User: What kind of surface does the binder cover on this fascin-like domain-containing protein from Priestia aryabhattai?

Target: MYYYDPYSNRYLDDSFINQRQTWRMALRGFNGKYVAAPDGGTHRQLIADRDVRDIWETFTLIQTPWEGRDRYALRTHNGTFVTADLANNGIVKADARHIGEWEIFRVHFFMWERRPRLALQADRGNGYYVSADPNKGYQLAADRPGVGEWERFGYEYF

Starting binder, 63 residues: NKEEIEKMYEELVKILKELQEKQYDIYQNSAGTEEGKKELKIINMLISMVMEMIMMLMKILEQ

Expert: Its two helices lie across strands bearing aromatic and other nonpolar side chains, including the target's Trp23, Phe109, Met111, Pro116, Tyr155 and Tyr157. The target's Arg114, Arg115 and Arg117 line one end, while its Asp14, Phe16 and Trp66 lie toward the other. All structures and binding outcomes here are predictions from modelled interfaces, not measurements.

User: In the binder's second helix, Met58 packs against the target's Pro116, Tyr155 and Tyr157, while Met56 has no steady contact. What does M56E/M58Q do?

Expert: Predicted affinity increases, and this variant becomes the reference. Gln58 still rests on Pro116 and Tyr155 and adds a hydrogen bond to the Tyr155 backbone, while Glu56 makes no lasting contact. The new bond is a plausible cause, though the two mutations are not separated.

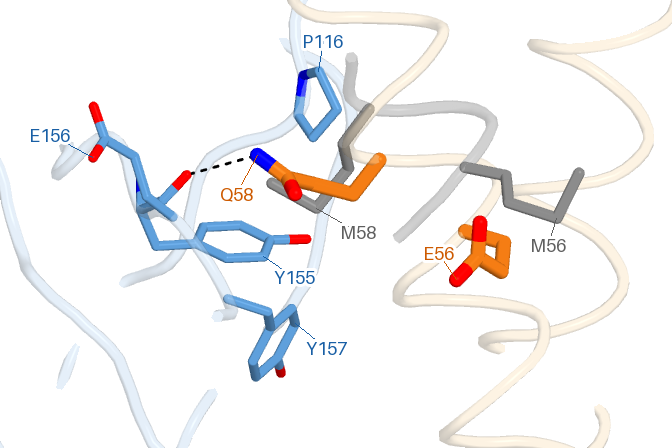
M56E/M58Q near the target's Pro116, Tyr155 and Tyr157, with old side chains gray, new ones orange and target residues blue. Throughout, dashed lines are the polar contacts of just the one model drawn; the description keeps to bonds found in a majority of the models.

User: The binder's Glu62 touches the target's Pro116 and forms a salt bridge with Arg117. What about E62F?

Expert: The variant is a poorer predicted binder and is dropped. Phe62 only grazes the target's Arg115. The ring probably gains too little to replace the lost charge pair.

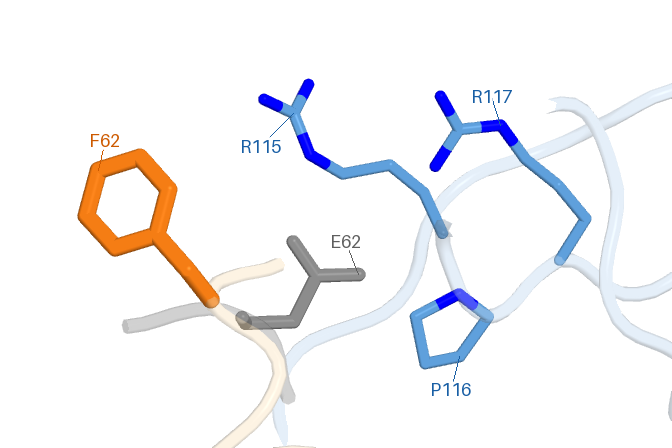
E62F beside the target's Arg115, Pro116 and Arg117.

User: In the first helix, Glu3 hardly reaches the target's Arg114. How does E3F fare?

Expert: Computed binding is about level, so the reference stays. Phe3 lies against Arg114, but this peripheral contact seems to be worth little.

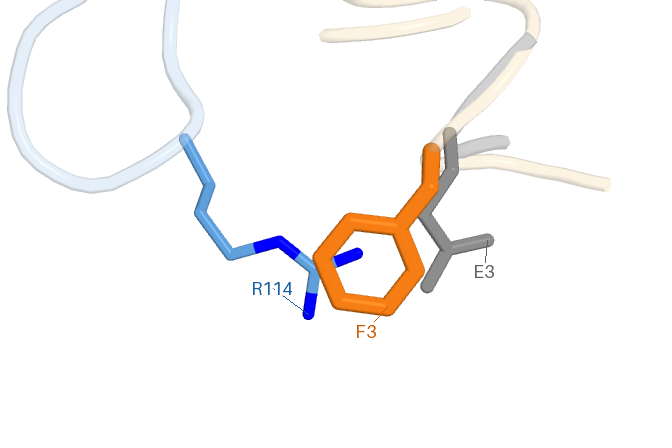
E3F beside the target's Arg114.

User: The binder's Leu61 sits on the target's Met111 and Pro116. What happens with L61Q?

Expert: Predicted affinity decreases sharply, and the mutation is discarded. The variant has no reliable bound arrangement, so its contacts cannot be read. A polar amide is presumably ill suited to this nonpolar patch.

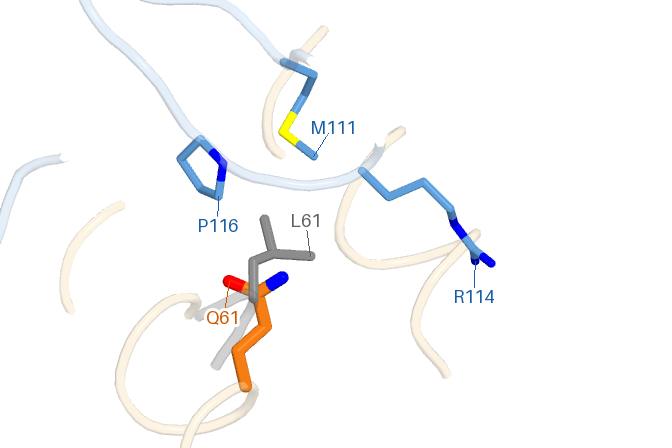
L61Q overlaid on the reference pose, near the target's Met111, Arg114 and Pro116.

User: The binder's Glu6 touches the target's Met111 and pairs with Arg114. Its Tyr9 packs against Met111 and Pro116 and hydrogen-bonds to Tyr155. What of E6R/Y9N?

Expert: It is expected to be a far weaker binder and is set aside. No dependable pose emerges. Arg6 would bring positive charge toward Arg114, and Asn9 would lack the ring's bulk and reach, so either or both could be responsible.

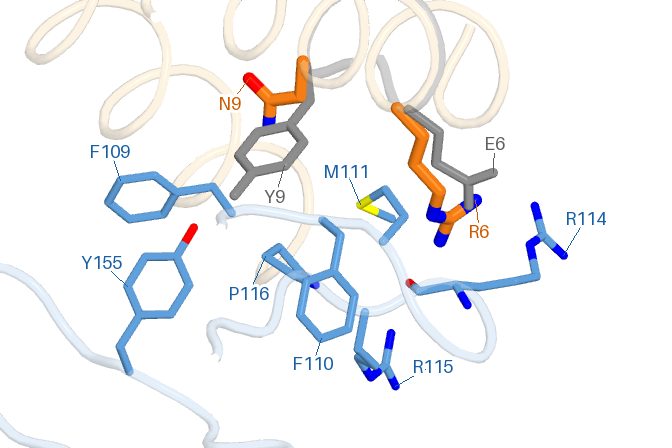
E6R/Y9N overlaid on the reference pose, near the target's Met111, Arg114, Pro116 and Tyr155.

User: The binder's Glu10 also leans on the target's Met111. What does E10P do?

Expert: Predicted affinity is essentially unchanged, and Glu10 stays. Pro10 scarcely meets Met111, while the binder's Tyr9 picks up the target's Phe110. Proline usually strains a helix, so this tolerance deserves caution.

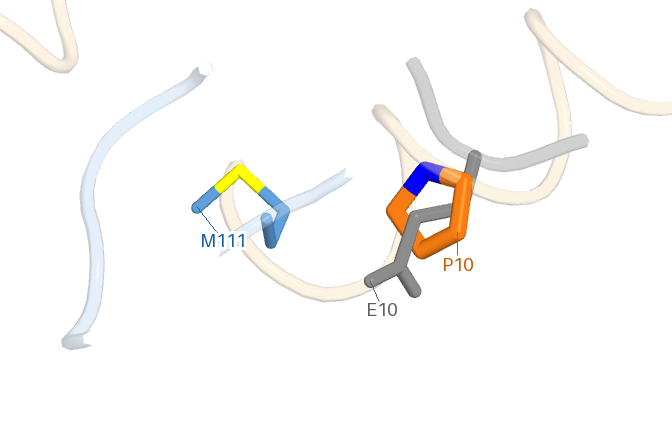
E10P beside the target's Met111.

User: The binder's Lys2 lies close to the target's Arg114 and Arg115. And K2E?

Expert: Computed binding goes up, making this the new reference. Glu2 forms a salt bridge with Arg114, so the gain probably comes from turning repulsion into attraction.

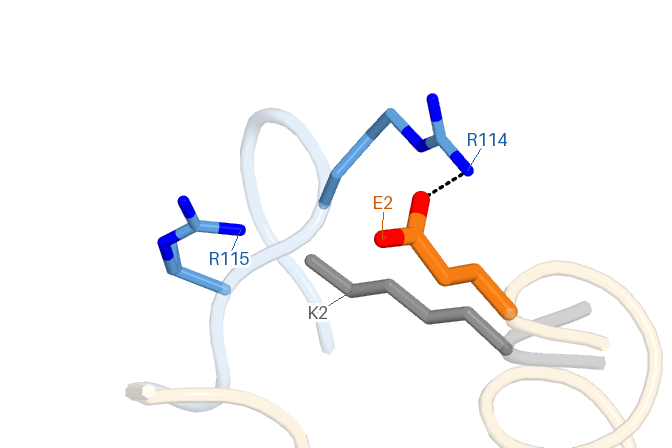
K2E beside the target's Arg114 and Arg115.

User: The binder's Gln58 touches the target's Pro116 and Tyr155 and bonds to the latter's backbone. How does Q58L compare?

Expert: It is inferior by the score, so glutamine remains. Leu58 packs against Pro116, Tyr155 and Tyr157, much as methionine does, but cannot make the hydrogen bond. This supports the idea that the bond matters more here than extra nonpolar contact.

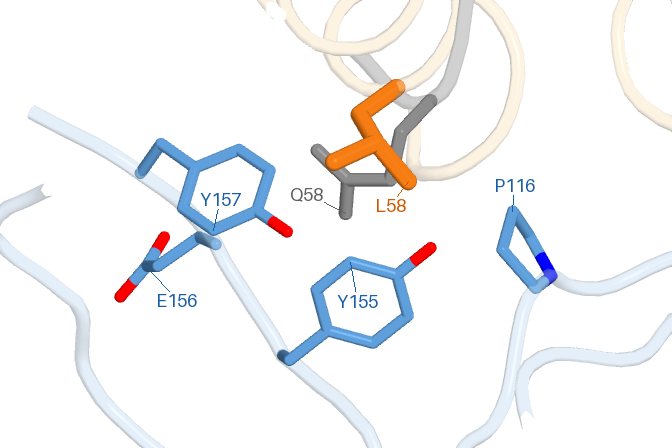
Q58L among the target's Pro116, Tyr155 and Tyr157.

User: The binder's Lys17 lies against the target's Arg69 and Asp70, and Tyr9 has its ring packing and bond to Tyr155. What about Y9L/K17E?

Expert: Predicted affinity decreases, and neither mutation is kept. Leu9 still meets Met111 and Pro116 but loses the hydrogen bond, and Glu17 has no steady partner. The whole binder shifts, with Glu2 trading the target's Arg114 for Arg115. Either loss could lie behind the decline.

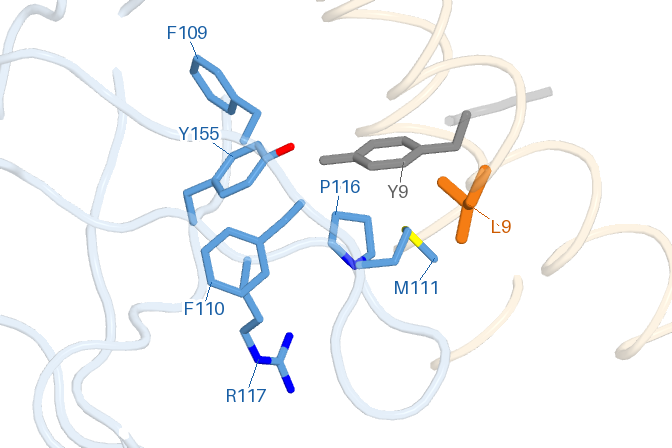
Y9L near the target's Met111, Pro116 and Tyr155.

User: Y9V/S48L changes that same tyrosine, along with a second-helix serine that just brushes the target's Gln21. What is the result?

Expert: This is a much poorer predicted binder, with no trustworthy pose, and it is dropped. Valine is short and lacks a hydroxyl, though Leu48 may also interfere. Every variant replacing Tyr9 loses ground, which suggests it matters, but each carries another mutation too.

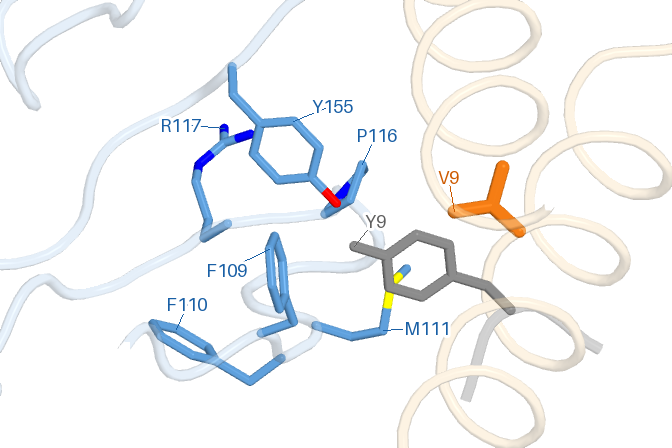
Y9V near the target's Phe109, Met111, Pro116 and Tyr155.

User: Midway along the second helix, Met51 contacts the target's Trp23 and Phe109. What does M51F do?

Expert: The variant is superior by the score and takes over as the reference. Phe51 keeps both partners and reaches the target's Leu61, while the binder's Met55 now meets the target's Met25. A rigid ring likely fills this hydrophobic hollow more fully.

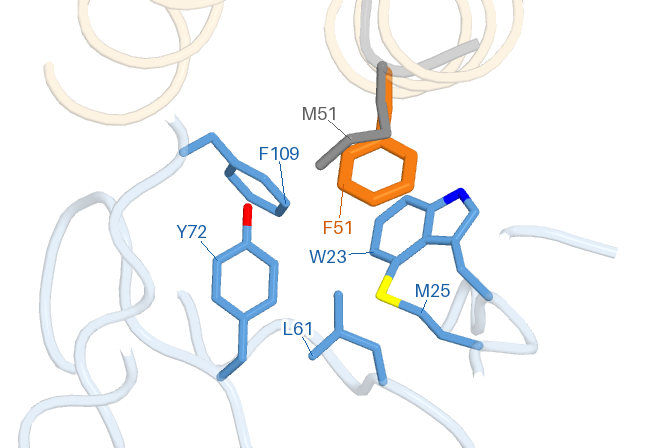
M51F among the target's Trp23, Met25, Leu61 and Phe109.

User: The binder's Gln28 makes only glancing contact with the target's Trp66. How about Q28M?

Expert: Computed binding hardly moves, and the reference stands. Met28 is just as loosely engaged with Trp66, so its greater hydrophobicity apparently goes unused.

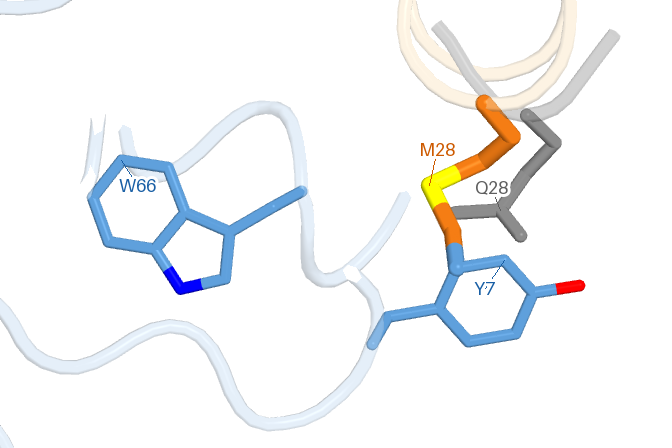
Q28M near the target's Tyr7 and Trp66.

User: The binder's Lys37 pairs with the target's Asp14, and its Met55 rests on Met25, Tyr155 and Tyr157. What happens with K37E/M55Q?

Expert: Computed binding goes down steeply, so both are rejected. Glu37 loses the salt bridge and merely skims the target's Tyr7, while Gln55 retains only Tyr157. The binder's Tyr27 also leaves the target's Phe16. Lost charge pairing and lost nonpolar packing may both contribute.

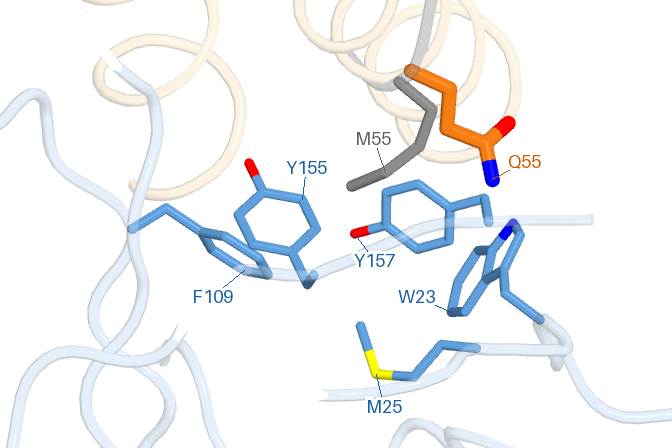
M55Q near the target's Met25, Tyr155 and Tyr157.

User: The binder's Lys59 is at the fringe of the target's Tyr157, and Lys17 still lies on Arg69 and Asp70. What about K17R/K59R?

Expert: The two designs are about even by the score, so the lysines stay. Arg59 hydrogen-bonds to the Tyr157 backbone. Arg17 forms a salt bridge with Asp70 but also approaches the target's Arg69 and Arg106, so repulsion may offset the gains.

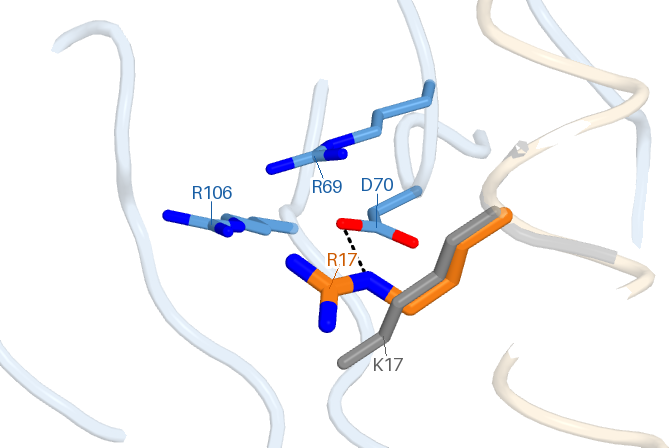
K17R near the target's Arg69, Asp70 and Arg106.

User: The binder's Ile47 lightly touches the target's Gln63, and Phe51 sits among the target's Trp23, Leu61 and Phe109. How does I47L/F51W fare?

Expert: It is expected to be a much weaker binder and is not kept. Leu47 remains marginal, and Trp51 adds the target's Tyr157, but the binder's Met55 loses Met25 and its Tyr9 loses Phe110. Tryptophan may be too bulky, although the contacts do not fully explain so large a drop and Leu47 cannot be excluded.

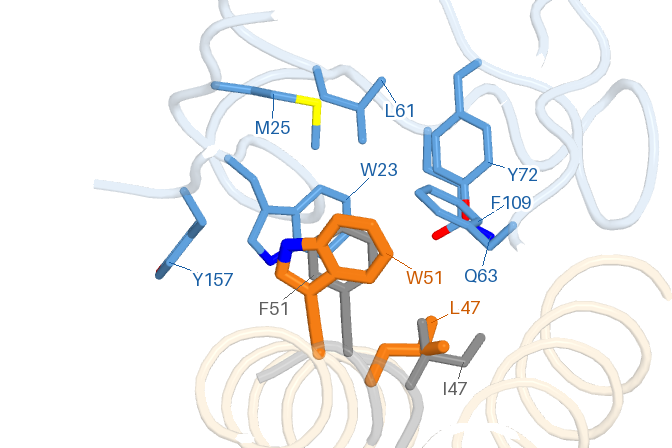
I47L/F51W near the target's Trp23, Leu61, Gln63, Phe109 and Tyr157.

User: In the first helix, Gln23 hydrogen-bonds to the target's Gln63 and touches Pro65. What does Q23V do?

Expert: Predicted affinity decreases, leaving the reference in place. Val23 keeps Pro65 but cannot bond to Gln63, and the binder's Tyr24 slips off the target's Trp66. The site seems to suit a longer, polar side chain.

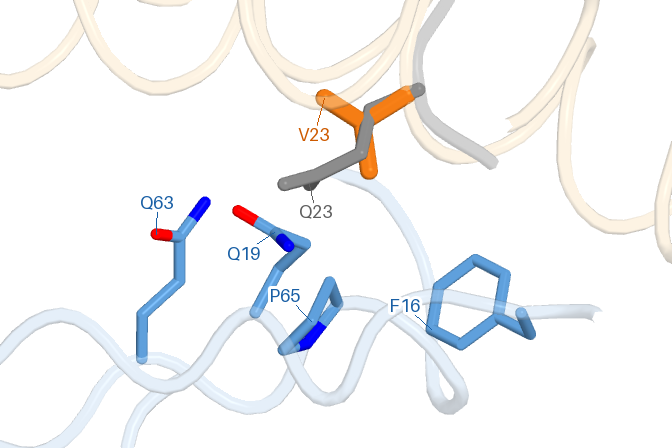
Q23V near the target's Gln63 and Pro65.

User: Which design comes out best overall?

Expert: The one carrying K2E/M51F/M56E/M58Q, a far better predicted binder than the start, with a confidently modelled interface.

Its sequence: NEEEIEKMYEELVKILKELQEKQYDIYQNSAGTEEGKKELKIINMLISMVFEMIMELQKILEQ

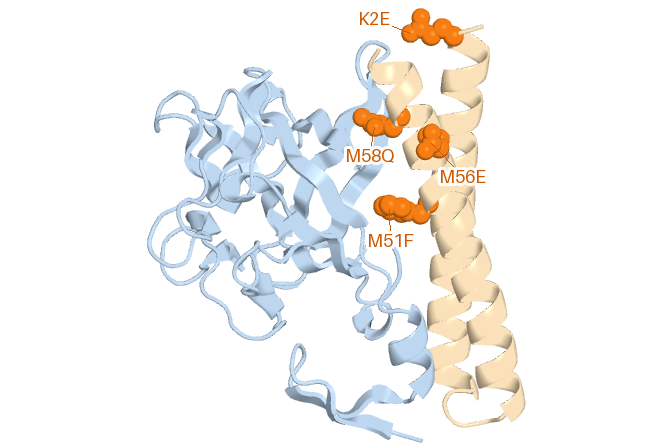
The whole final complex, with the target pale blue, the binder pale orange and the side chains that differ from the start as orange spheres.

User: So what does this target want from a binder?

Expert: The predictions favor nonpolar packing supported by well-placed polar groups. That means phenylalanine at binder position 51 against the target's Trp23, Leu61 and Phe109, and leucine at binder position 61 over Met111 and Pro116. The binder's Gln58 and Gln23 supply hydrogen bonds to the target's Tyr155 backbone and Gln63, and glutamates at binder positions 2 and 62 meet Arg114 and Arg117.

Paired mutations suggest, less firmly, keeping the binder's Glu6, Tyr9, Lys37 and Met55, and a basic residue at 17. Its Val13, Gln20, Tyr24 and Tyr27 also contact the target but are untested.

The predictions disfavor positive charge facing the target's arginine cluster, a polar replacement for the binder's Leu61, nonpolar replacements for its bonding glutamines or Glu62, and possibly a ring larger than phenylalanine at 51. Extra hydrophobicity at peripheral binder positions 3 and 28 brings no clear computed gain.